# A helical minibinder against apolipoprotein M

The target is apolipoprotein M, a lipocalin carried on high-density lipoprotein.

Target sequence: MFNQIWAALLYLYGILLNSIYQCPEHSQLTTLGVDEKEFPEPHLGQWYFIAGAAPTKEELATFDSVDNIIFNMASGSAPLQLQLRATIRMKNGFCVPREWIYHLTEGSTDLRTEGRPDMKTELFSSSCPGGIMLKETGQGYQRFLLYNRSPHPPEKCVEEFQTLTSCLDSRAFLLTPRNQEACKLSSN

Starting binder: DIEEEIEEFFETMELIIELIIDLIDRIKFLEEFVNQRIEIRRRSGRYTRENRRRDREDRRRLRRNKRAFLAFIEFAILMMIILIEEFEEFLN

Backbone model:
């Protein structure tokens, strides 16, 4: 008797969830791949950080003091190496320069952060003009980051990112405030 | 077996309570999702009449979906009451 009531409740619960949450089958990670043969050349140059999503707010907490980020991706000094030079506009108005080195593997768009062997960055194409999505994974965390060539992409692009990541159980969402001008990138 | 039925009753009640807690969390998620969607549109710098219409539509859908979750919570509570009555009858 008790198991029959629970089974009926669980069945109806599933129908309720399905009627309210509709995630397109074709919008999952399997549709977001980046062309390995053309990588990294089309992705070099200037980018703006737009939004982030993660399972928890703690995984986005590094952005709490950030107003905006501009960065440049360029070939590094060694083979299979990319250099990111970024300048972070803090909410208090300061510009903080940062630099990262990524290592590539032949035939892959996956990136490994120098000095952080536990971190992996995967690149996904976006249907949004000038957009790209990154998935960062580490020990006990993951997050999705949306970048665009423009600091002001169409709002529907950000909406699509929010929908997609919510369907991937990344319920926490952060939109950059962008109340201030982007800092100038470091010349070095 | 009386001990087995007692254990099954409390396990079932615990599962229903966990389901209700999950529904409450989902209501909070729906509210947050819609609020952030509206914020995306407002930060565009061109908050058009079309975006105001979309905001109103999203808010209406949010209210409808919250009512559905709340109605299901009420139904789950009713099922718990029925289970308690059946369990009391079983013990007699």
């Amino acid at each position: 008797m008790f198991n029959q009531i629970w089974a009926a409740l669980l069945y109806l619960y599933g129908i309720l969830l399905n009627s309210i949450y509709q995630c397109p089958e074709h919008s999952q990670l399997t549709t977001l791949g980046v062309d390995e043969k053309e990588f990294p050349e089309p992705h070099l140059g200037q980018w703006y950080f737009i939004a982030g999503a993660a399972p928890t707010k703690e995984e986005l907490a590094t952005f709490d003091s950030v107003d905006n980020i501009i960065f440049n991706m360029a070939s590094g000094s060694a083979p299979l190496q990319l250099q990111l030079r970024a300048t972070i506009r803090m909410k208090n108005g300061f510009c903080v320069p940062r630099e990262w080195i990524y290592h590539l593997t032949e035939g892959s768009t996956d990136l490994r952060t120098e000095g952080r062997p536990d971190m992996k960055t995967e690149l996904f194409s976006s249907s949004c003009p000038g957009g790209i999505m990154l998935k960062e994974t580490g020990q006990g965390y993951q997050r999705f980051l949306l970048y665009n060539r423009s600091p002001h992409p169409p709002e529907k692009c950000v909406e699509e990112f929010q929908t997609l990541t919510s369907c991937l159980d990344s319920r926490a969402f952060l939109l950059t405030p962008r109340n201030q001008e982007a800092c100038k990138l470091s010349s070095n | 077996d009386i001990e087995e039925e007692i254990e099954e009753f409390f396990e079932t009640m615990e599962l229903i309570i966990e389901l209700i807690i999950d529904l409450i969390d989902r209501i909070k998620f729906l509210e947050e999702f819609v609020n952030q969607r509206i914020e995306i549109r407002r930060r565009s710098g061109r908050y058009t009449r079309e975006n105001r219409r979309r905001d109103r539509e999203d808010r209406r859908r949010l209210r409808r979906n919250k009512r559905a979750f709340l109605a299901f919570i009420e139904f789950a509570i009713l099922m718990m009451i029925i289970l308690i009555e059946e369990f009391e009858e079983f013990l007699n």

The 92-residue binder lays two helices against the target. Both meet the target's largely hydrophobic N-terminal helix, from F2 to L17. The first binder helix continues across the target's E155–S166 helix and reaches strand residues F173 and L175.

All structures and outcomes here are computed predictions, unverified by experiment. Each mutant is built on, and compared with, the best design so far, called the reference. Every change is in the binder.

## 1. I40→F/R43→N/F72→V/L83→A

Following I40→F/R43→N/F72→V/L83→A, the binder is predicted to bind much less tightly. F40 loses the isoleucine's contacts with target E159 and F173, and N43 drops the arginine's hydrogen bonds to the target backbone. In the second helix, V72 keeps only target L16, while A83 no longer reaches target I5. Packing thins at both ends of the interface, so no single change can be blamed.

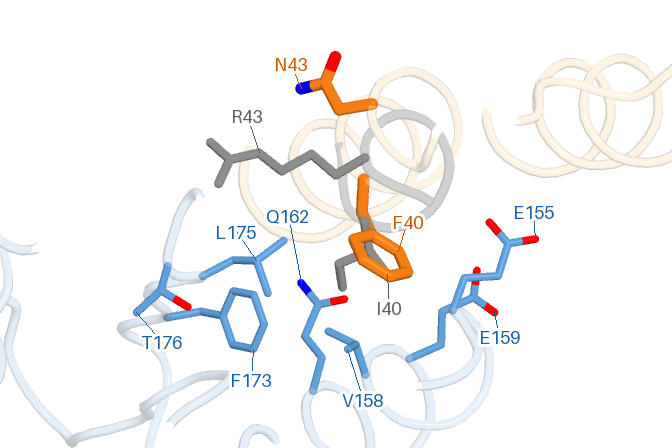
I40→F/R43→N near target E155, V158, F173 and L175, with old side chains gray, new ones orange and target residues blue. Only one of the repeated predictions is pictured each time, with dashes for its possible hydrogen bonds; the text goes by what most predictions agree on, which may be fewer bonds.

## 2. R54→Q

When introduced into the starting binder, R54→Q has essentially no effect on predicted binding. Neutral glutamine gives up the second helix's salt bridge to target E159. That pairing seems dispensable, perhaps because binder R41 also serves the same carboxylate.

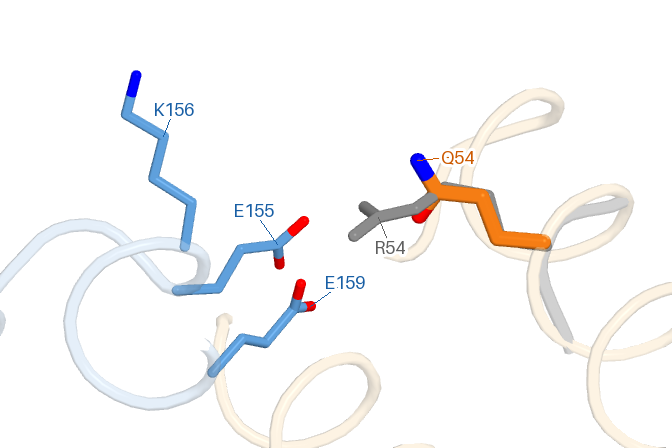
R54→Q beside target E155, K156 and E159.

## 3. L23→V

Once L23→V is made, the modelled interaction is about as strong as in the reference. The shorter valine still rests against target Y13, suggesting that either aliphatic side chain can cover this part of the ring.

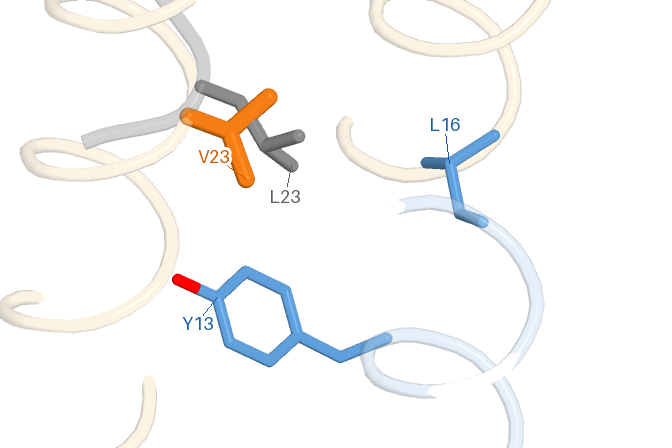
L23→V beside target Y13 and L16.

## 4. F9→L/E39→H

Taken together, F9→L/E39→H appears binding-neutral in the model. Leucine takes over the contact with target F2, which apparently needs no aromatic partner here. Position 39 only grazes target L175 with either side chain.

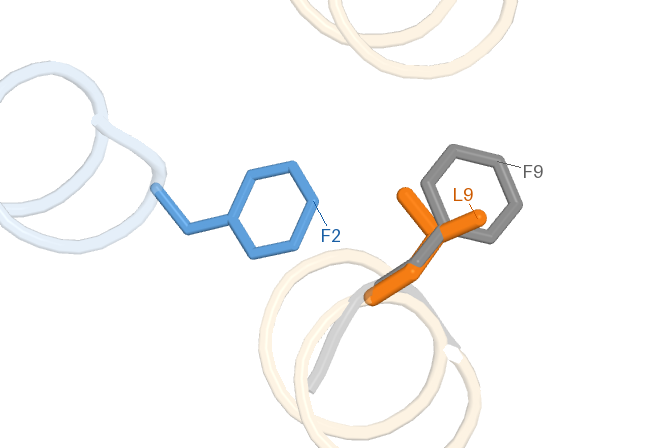
F9→L beside target F2.

## 5. R54→A/E86→L

Following R54→A/E86→L, the binder is expected to bind about as tightly as the reference. Alanine removes the salt bridge to target E159, as glutamine did, again at no evident cost. Near the binder's C-terminus, L86 loses the glutamate's contact with target M1, which also seems to matter little.

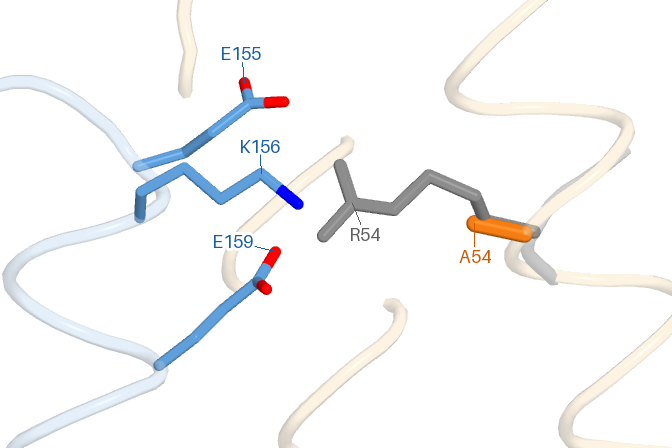
R54→A beside target E155, K156 and E159.

## 6. I40→V/A68→Y/F69→I/F75→Y

In this binder, I40→V/A68→Y/F69→I/F75→Y leaves predicted binding about the same. V40 retains target E155 and V158 but falls short of E159, F173 and L175. I69 keeps only target I20, Y68 merely brushes the surface, and Y75 preserves the packing on target L9 and L12. The contacts do not explain why so much lost packing is tolerated.

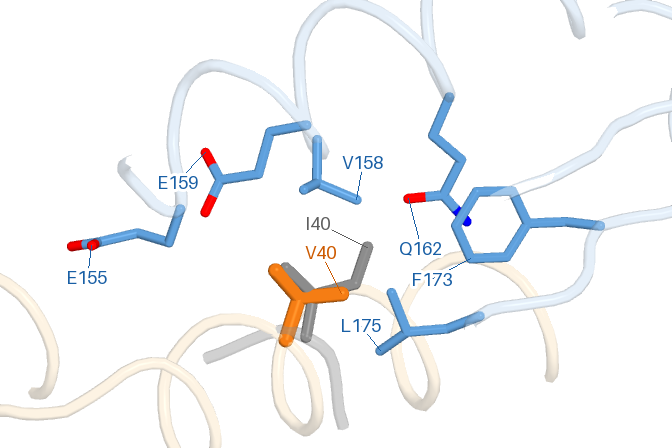
I40→V among target E155, V158, E159, F173 and L175.

## 7. L15→Q/F72→M

With L15→Q/F72→M in place, the computed interaction is preserved. Q15 still lies against target W6 and adds a hydrogen bond to it. M72 reaches target L9, L12, Y13 and L16, just as phenylalanine does. A long, flexible, nonpolar chain can apparently stand in for the ring, covering surface that valine could not.

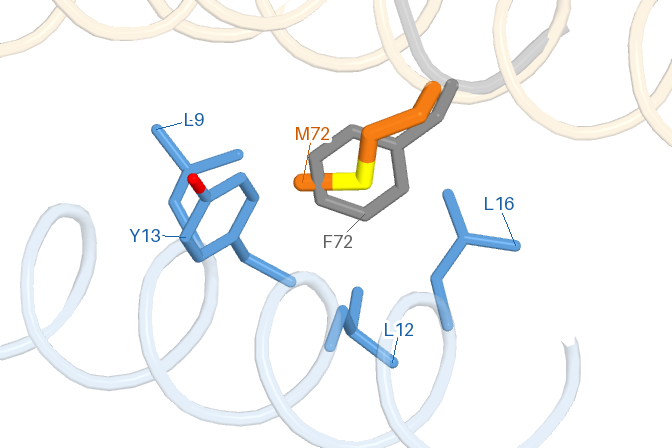
F72→M against target L9, L12, Y13 and L16.

## 8. I40→F/N65→L

As a pair, I40→F/N65→L appears to disfavor predicted binding strongly. F40 holds target V158 and L175 but loses E155, E159 and F173. L65 keeps target I20 and adds S19, while binder R26 loses its hydrogen bond to target Y13.

Both mutants containing F40 fare badly, whereas the one containing V40 holds level. The ring probably fits poorly between the target's helix and strand, although it is never tested alone.

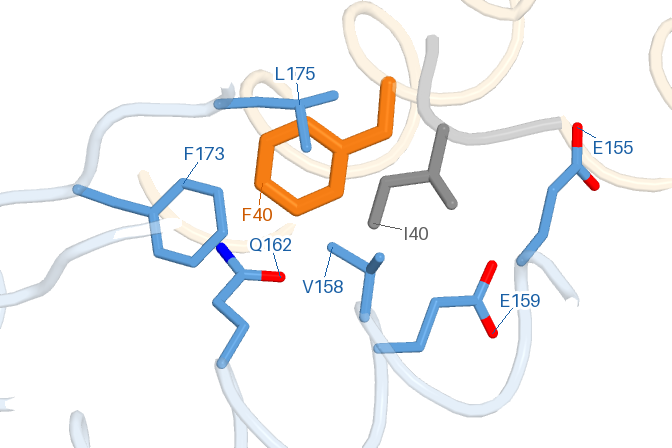
I40→F among target E155, V158, E159, F173 and L175.

## 9. R43→N/S44→L

Following R43→N/S44→L, the binder is predicted to bind more tightly, and this mutant becomes the reference. At the end of the first helix, serine touched only target E155; leucine also spreads over H152, P153 and V158, plausibly burying more nonpolar surface. N43 stays against target L175 and trades the arginine's backbone hydrogen bonds at L175 and T176 for bonds to the P177 backbone and to R178.

N43 made no lasting contact in mutant 1, so its fit may depend on its neighbors. The gain belongs to the pair.

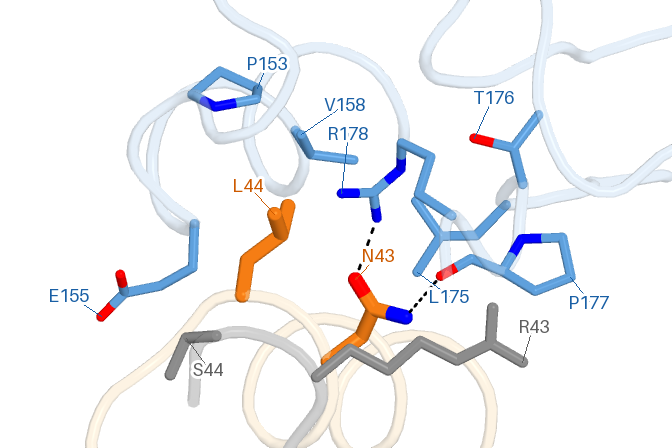
R43→N/S44→L near target P153, E155, V158, L175, P177 and R178.

## 10. E5→D/L19→M/D22→W/A68→G

When added to the new reference, E5→D/L19→M/D22→W/A68→G has little effect on predicted binding. M19 moves from target W6 and Y13 to L10, W22 loses the aspartate's hydrogen bond to target Y13, and D5 and G68 shed marginal contacts. Farther along, binder E32 and Q36 gain polar contacts with target R171, which may offset these losses. The reference is unchanged.

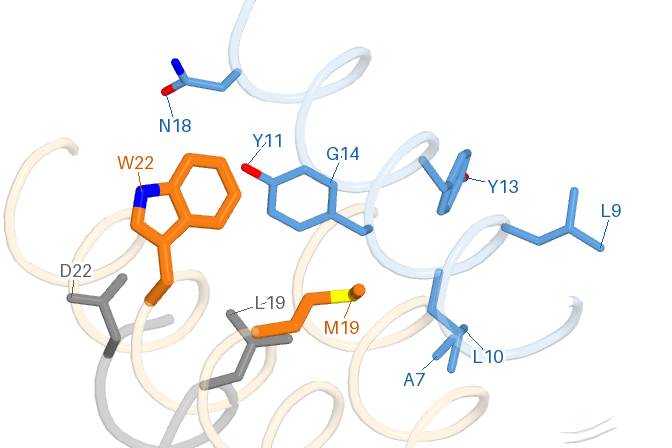
L19→M/D22→W near target L9, L10, Y13 and G14.

## 11. R26→H

Once R26→H is made, the modelled interaction is strengthened, and the change is carried forward. Arginine hydrogen-bonded to target Y13, packed on L17 and made a backbone hydrogen bond with Y21. Histidine packs against all three and hydrogen-bonds to both tyrosines.

Its compact ring offers a flat face together with polar nitrogens, which likely suits this pair of phenolic rings. Being mostly uncharged, it may also ease repulsion from nearby target R171. This time the gain is traceable to one change.

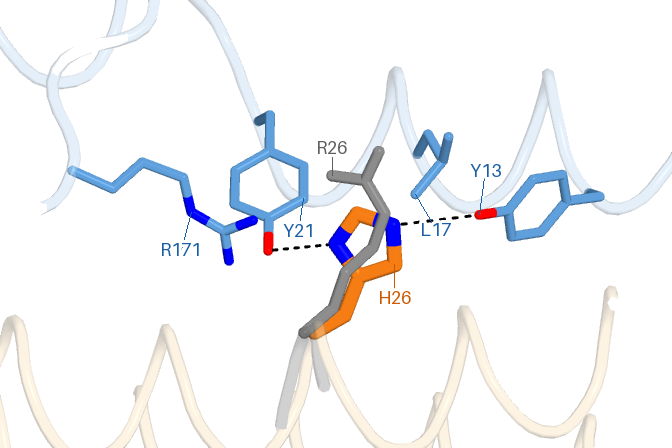
R26→H among target Y13, L17, Y21 and R171.

## 12. H26→R/F33→Q

Taken together, H26→R/F33→Q appears to disfavor binding in the model. Arginine keeps the hydrogen bond to target Y13 but loses the packing on both tyrosines. Q33 hydrogen-bonds to target S166, abandoning the phenylalanine's broad contact with Q162, T163 and S166. Reversing the previous gain probably explains part of the decline, so the share due to Q33 is uncertain.

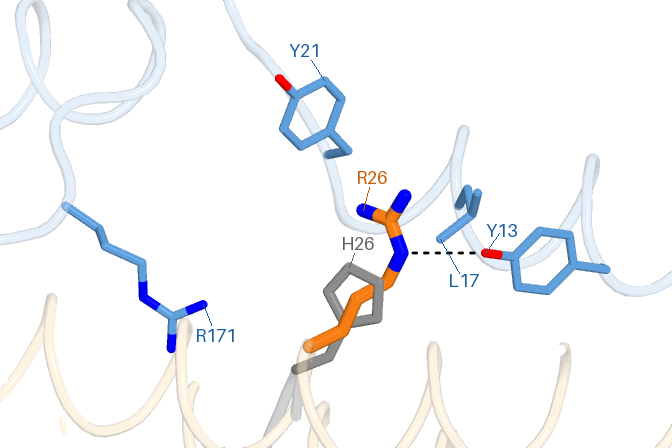
H26→R among target Y13, L17, Y21 and R171.

## 13. D1→G/E5→K/H26→R/N51→S

Following D1→G/E5→K/H26→R/N51→S, the binder is expected to bind less tightly. Positions 1 and 5 have little or no contact before or after. S51 loses the asparagine's hydrogen bond to target E155. R26 reaches target Y21 here but no longer packs on Y13. The return of arginine is again a likely cause, possibly compounded by the shorter side chain at 51.

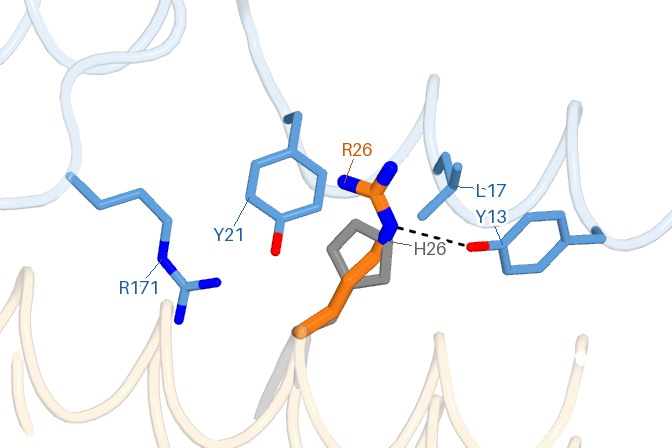
H26→R beside target Y13, L17, Y21 and R171.

## 14. E5→M/L15→N/Q36→N/E86→L

When introduced into the reference, E5→M/L15→N/Q36→N/E86→L improves predicted binding, and all four changes are kept. M5 only grazes target F2, and N15 stays against W6. N36 still packs on target F173 but loses the glutamine's hydrogen bonds to Q162 and the F173 backbone. L86 lets go of target M1. The contacts offer no explanation for the gain, and no individual change can be credited.

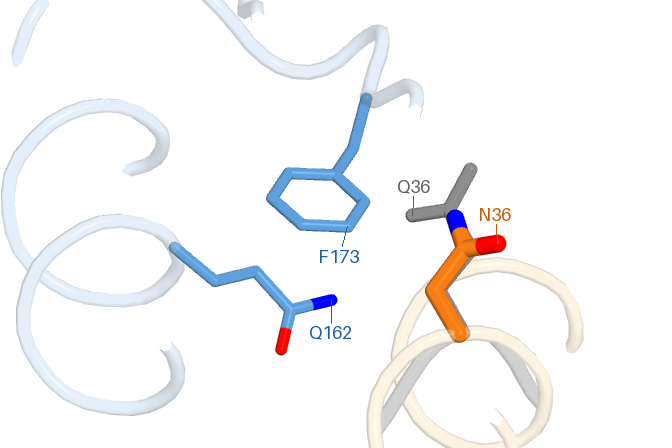
Q36→N beside target Q162 and F173.

## 15. L19→F/L23→V/F33→Y/F75→Y

Once L19→F/L23→V/F33→Y/F75→Y is made, the computed interaction is severely undermined. F19 loses target L9, Y75 loses target L12, and V23 stays on Y13. Y33 replaces packing on target T163 with a hydrogen bond.

V23 and Y75 were tolerated in earlier backgrounds, which points toward F19 or Y33. A rigid ring may sit awkwardly at 19, or the added hydroxyl at 33 may cost more to desolvate than its bond repays.

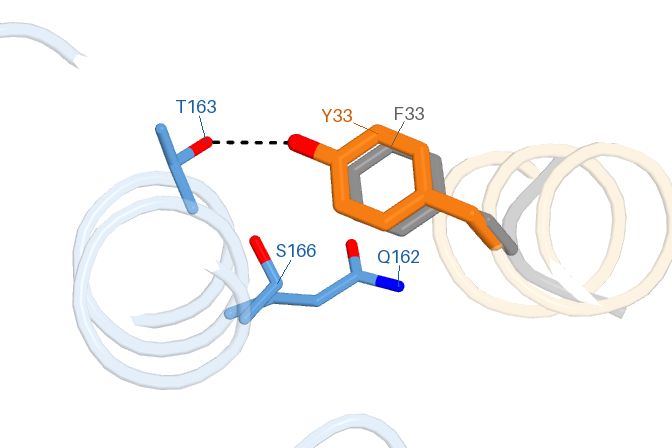
F33→Y against target Q162, T163 and S166.

## 16. N15→F/F33→S/N36→K/E39→F

As a group, N15→F/F33→S/N36→K/E39→F appears to weaken predicted binding greatly. Some contacts grow: F15 adds target L10, F39 settles on L175, and K36 reaches Q162 and the R171 backbone. Serine, however, leaves the surface beneath F33 largely uncovered, and binder E8 loses its hold on target N3. Every mutant replacing F33 does worse, suggesting that the phenyl ring matters, though other changes always accompany its loss.

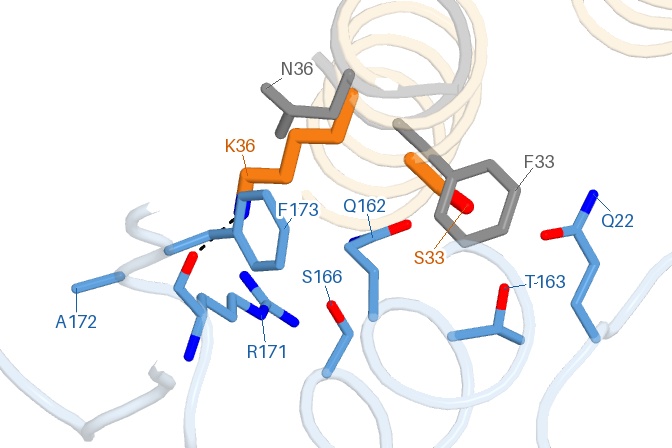
N36→K/F33→S near target Q162, T163, S166, R171 and F173.

## 17. L19→M/L30→Y/F72→Y/F87→L

Following L19→M/L30→Y/F72→Y/F87→L, the binder is predicted to bind less tightly. M19 loses target L9, Y30 shifts from target Y21 to I20, and L87 no longer reaches F2. Y72 swaps packing on target L9 for a hydrogen bond to its backbone, placing a hydroxyl in a mostly nonpolar patch. Binder H26 also disengages from target Y13. Any of these could contribute, although M19 was tolerated in mutant 10.

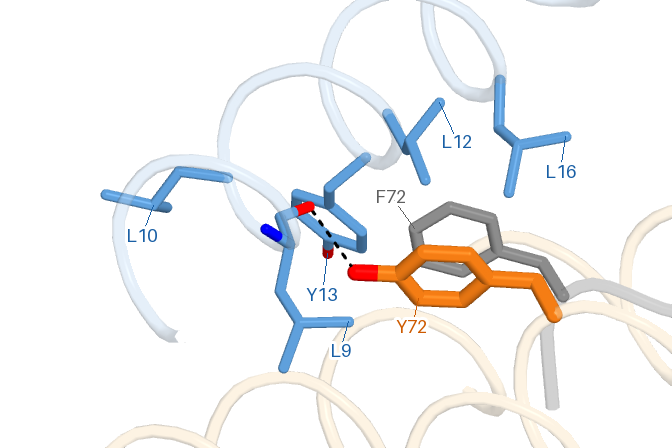
F72→Y against target L9, L12, Y13 and L16.

## 18. T12→V/D55→S

In this binder, T12→V/D55→S makes no clear difference to predicted binding. Valine, similar in shape to threonine but nonpolar, extends the contact from target F2 to N3 and W6. Losses nearby, including the hydrogen bond from binder E8 to target N3, may cancel any benefit. Position 55 stays clear of the target, and neither change is kept.

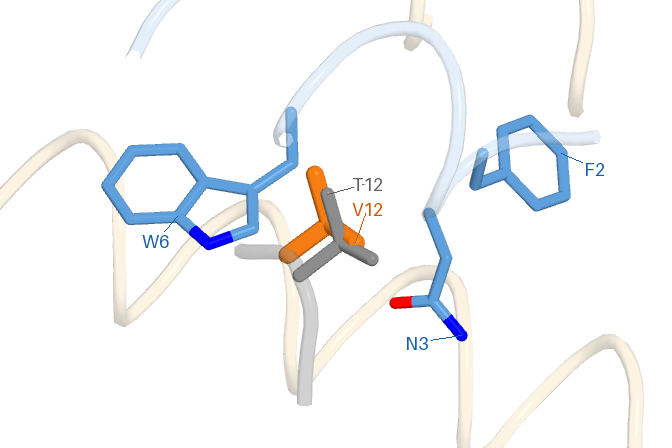
T12→V beside target F2, N3 and W6.

## The final design

Mutant 14 is the best design overall, carrying E5→M/L15→N/R26→H/Q36→N/R43→N/S44→L/E86→L. It is predicted to bind far better than the starting design, with a confidently modelled interface.

Final binder: DIEEMIEEFFETMENIIELIIDLIDHIKFLEEFVNNRIEIRRNLGRYTRENRRRDREDRRRLRRNKRAFLAFIEFAILMMIILIELFEEFLN

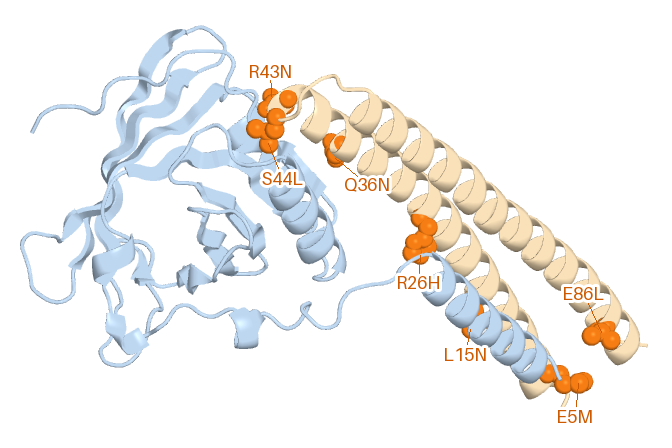
The final complex, with the target pale blue, the binder pale orange and the side chains that differ from the start as orange spheres.

## What the target wants from a binder

Along the target's N-terminal helix, the predictions favor continuous nonpolar cover, supplied by binder F9, I16, L19, L23, F69, F72, F75, L83 and F87. There is some latitude: leucine serves at 9, valine at 23 and methionine at 72. Between target Y13 and Y21, they favor histidine over arginine at binder position 26, the only gain isolated to one residue.

On the other half of the site, they favor phenylalanine at 33 over target Q162, T163 and S166, and a β-branched aliphatic residue at 40 against V158. Asparagine at 43 with leucine at 44 extends the interface onto the target loops around P153 and P177. Binder R37 and R41 engage target E159, while the additional salt bridge from R54 appears optional.

The predictions argue against phenylalanine at 40, polar replacements at 33, and trimming several hydrophobic contacts around 72 and 83 at once, though each warning rests on combined changes. A new hydrogen bond or a larger ring is no assurance of better predicted binding when the surrounding packing suffers.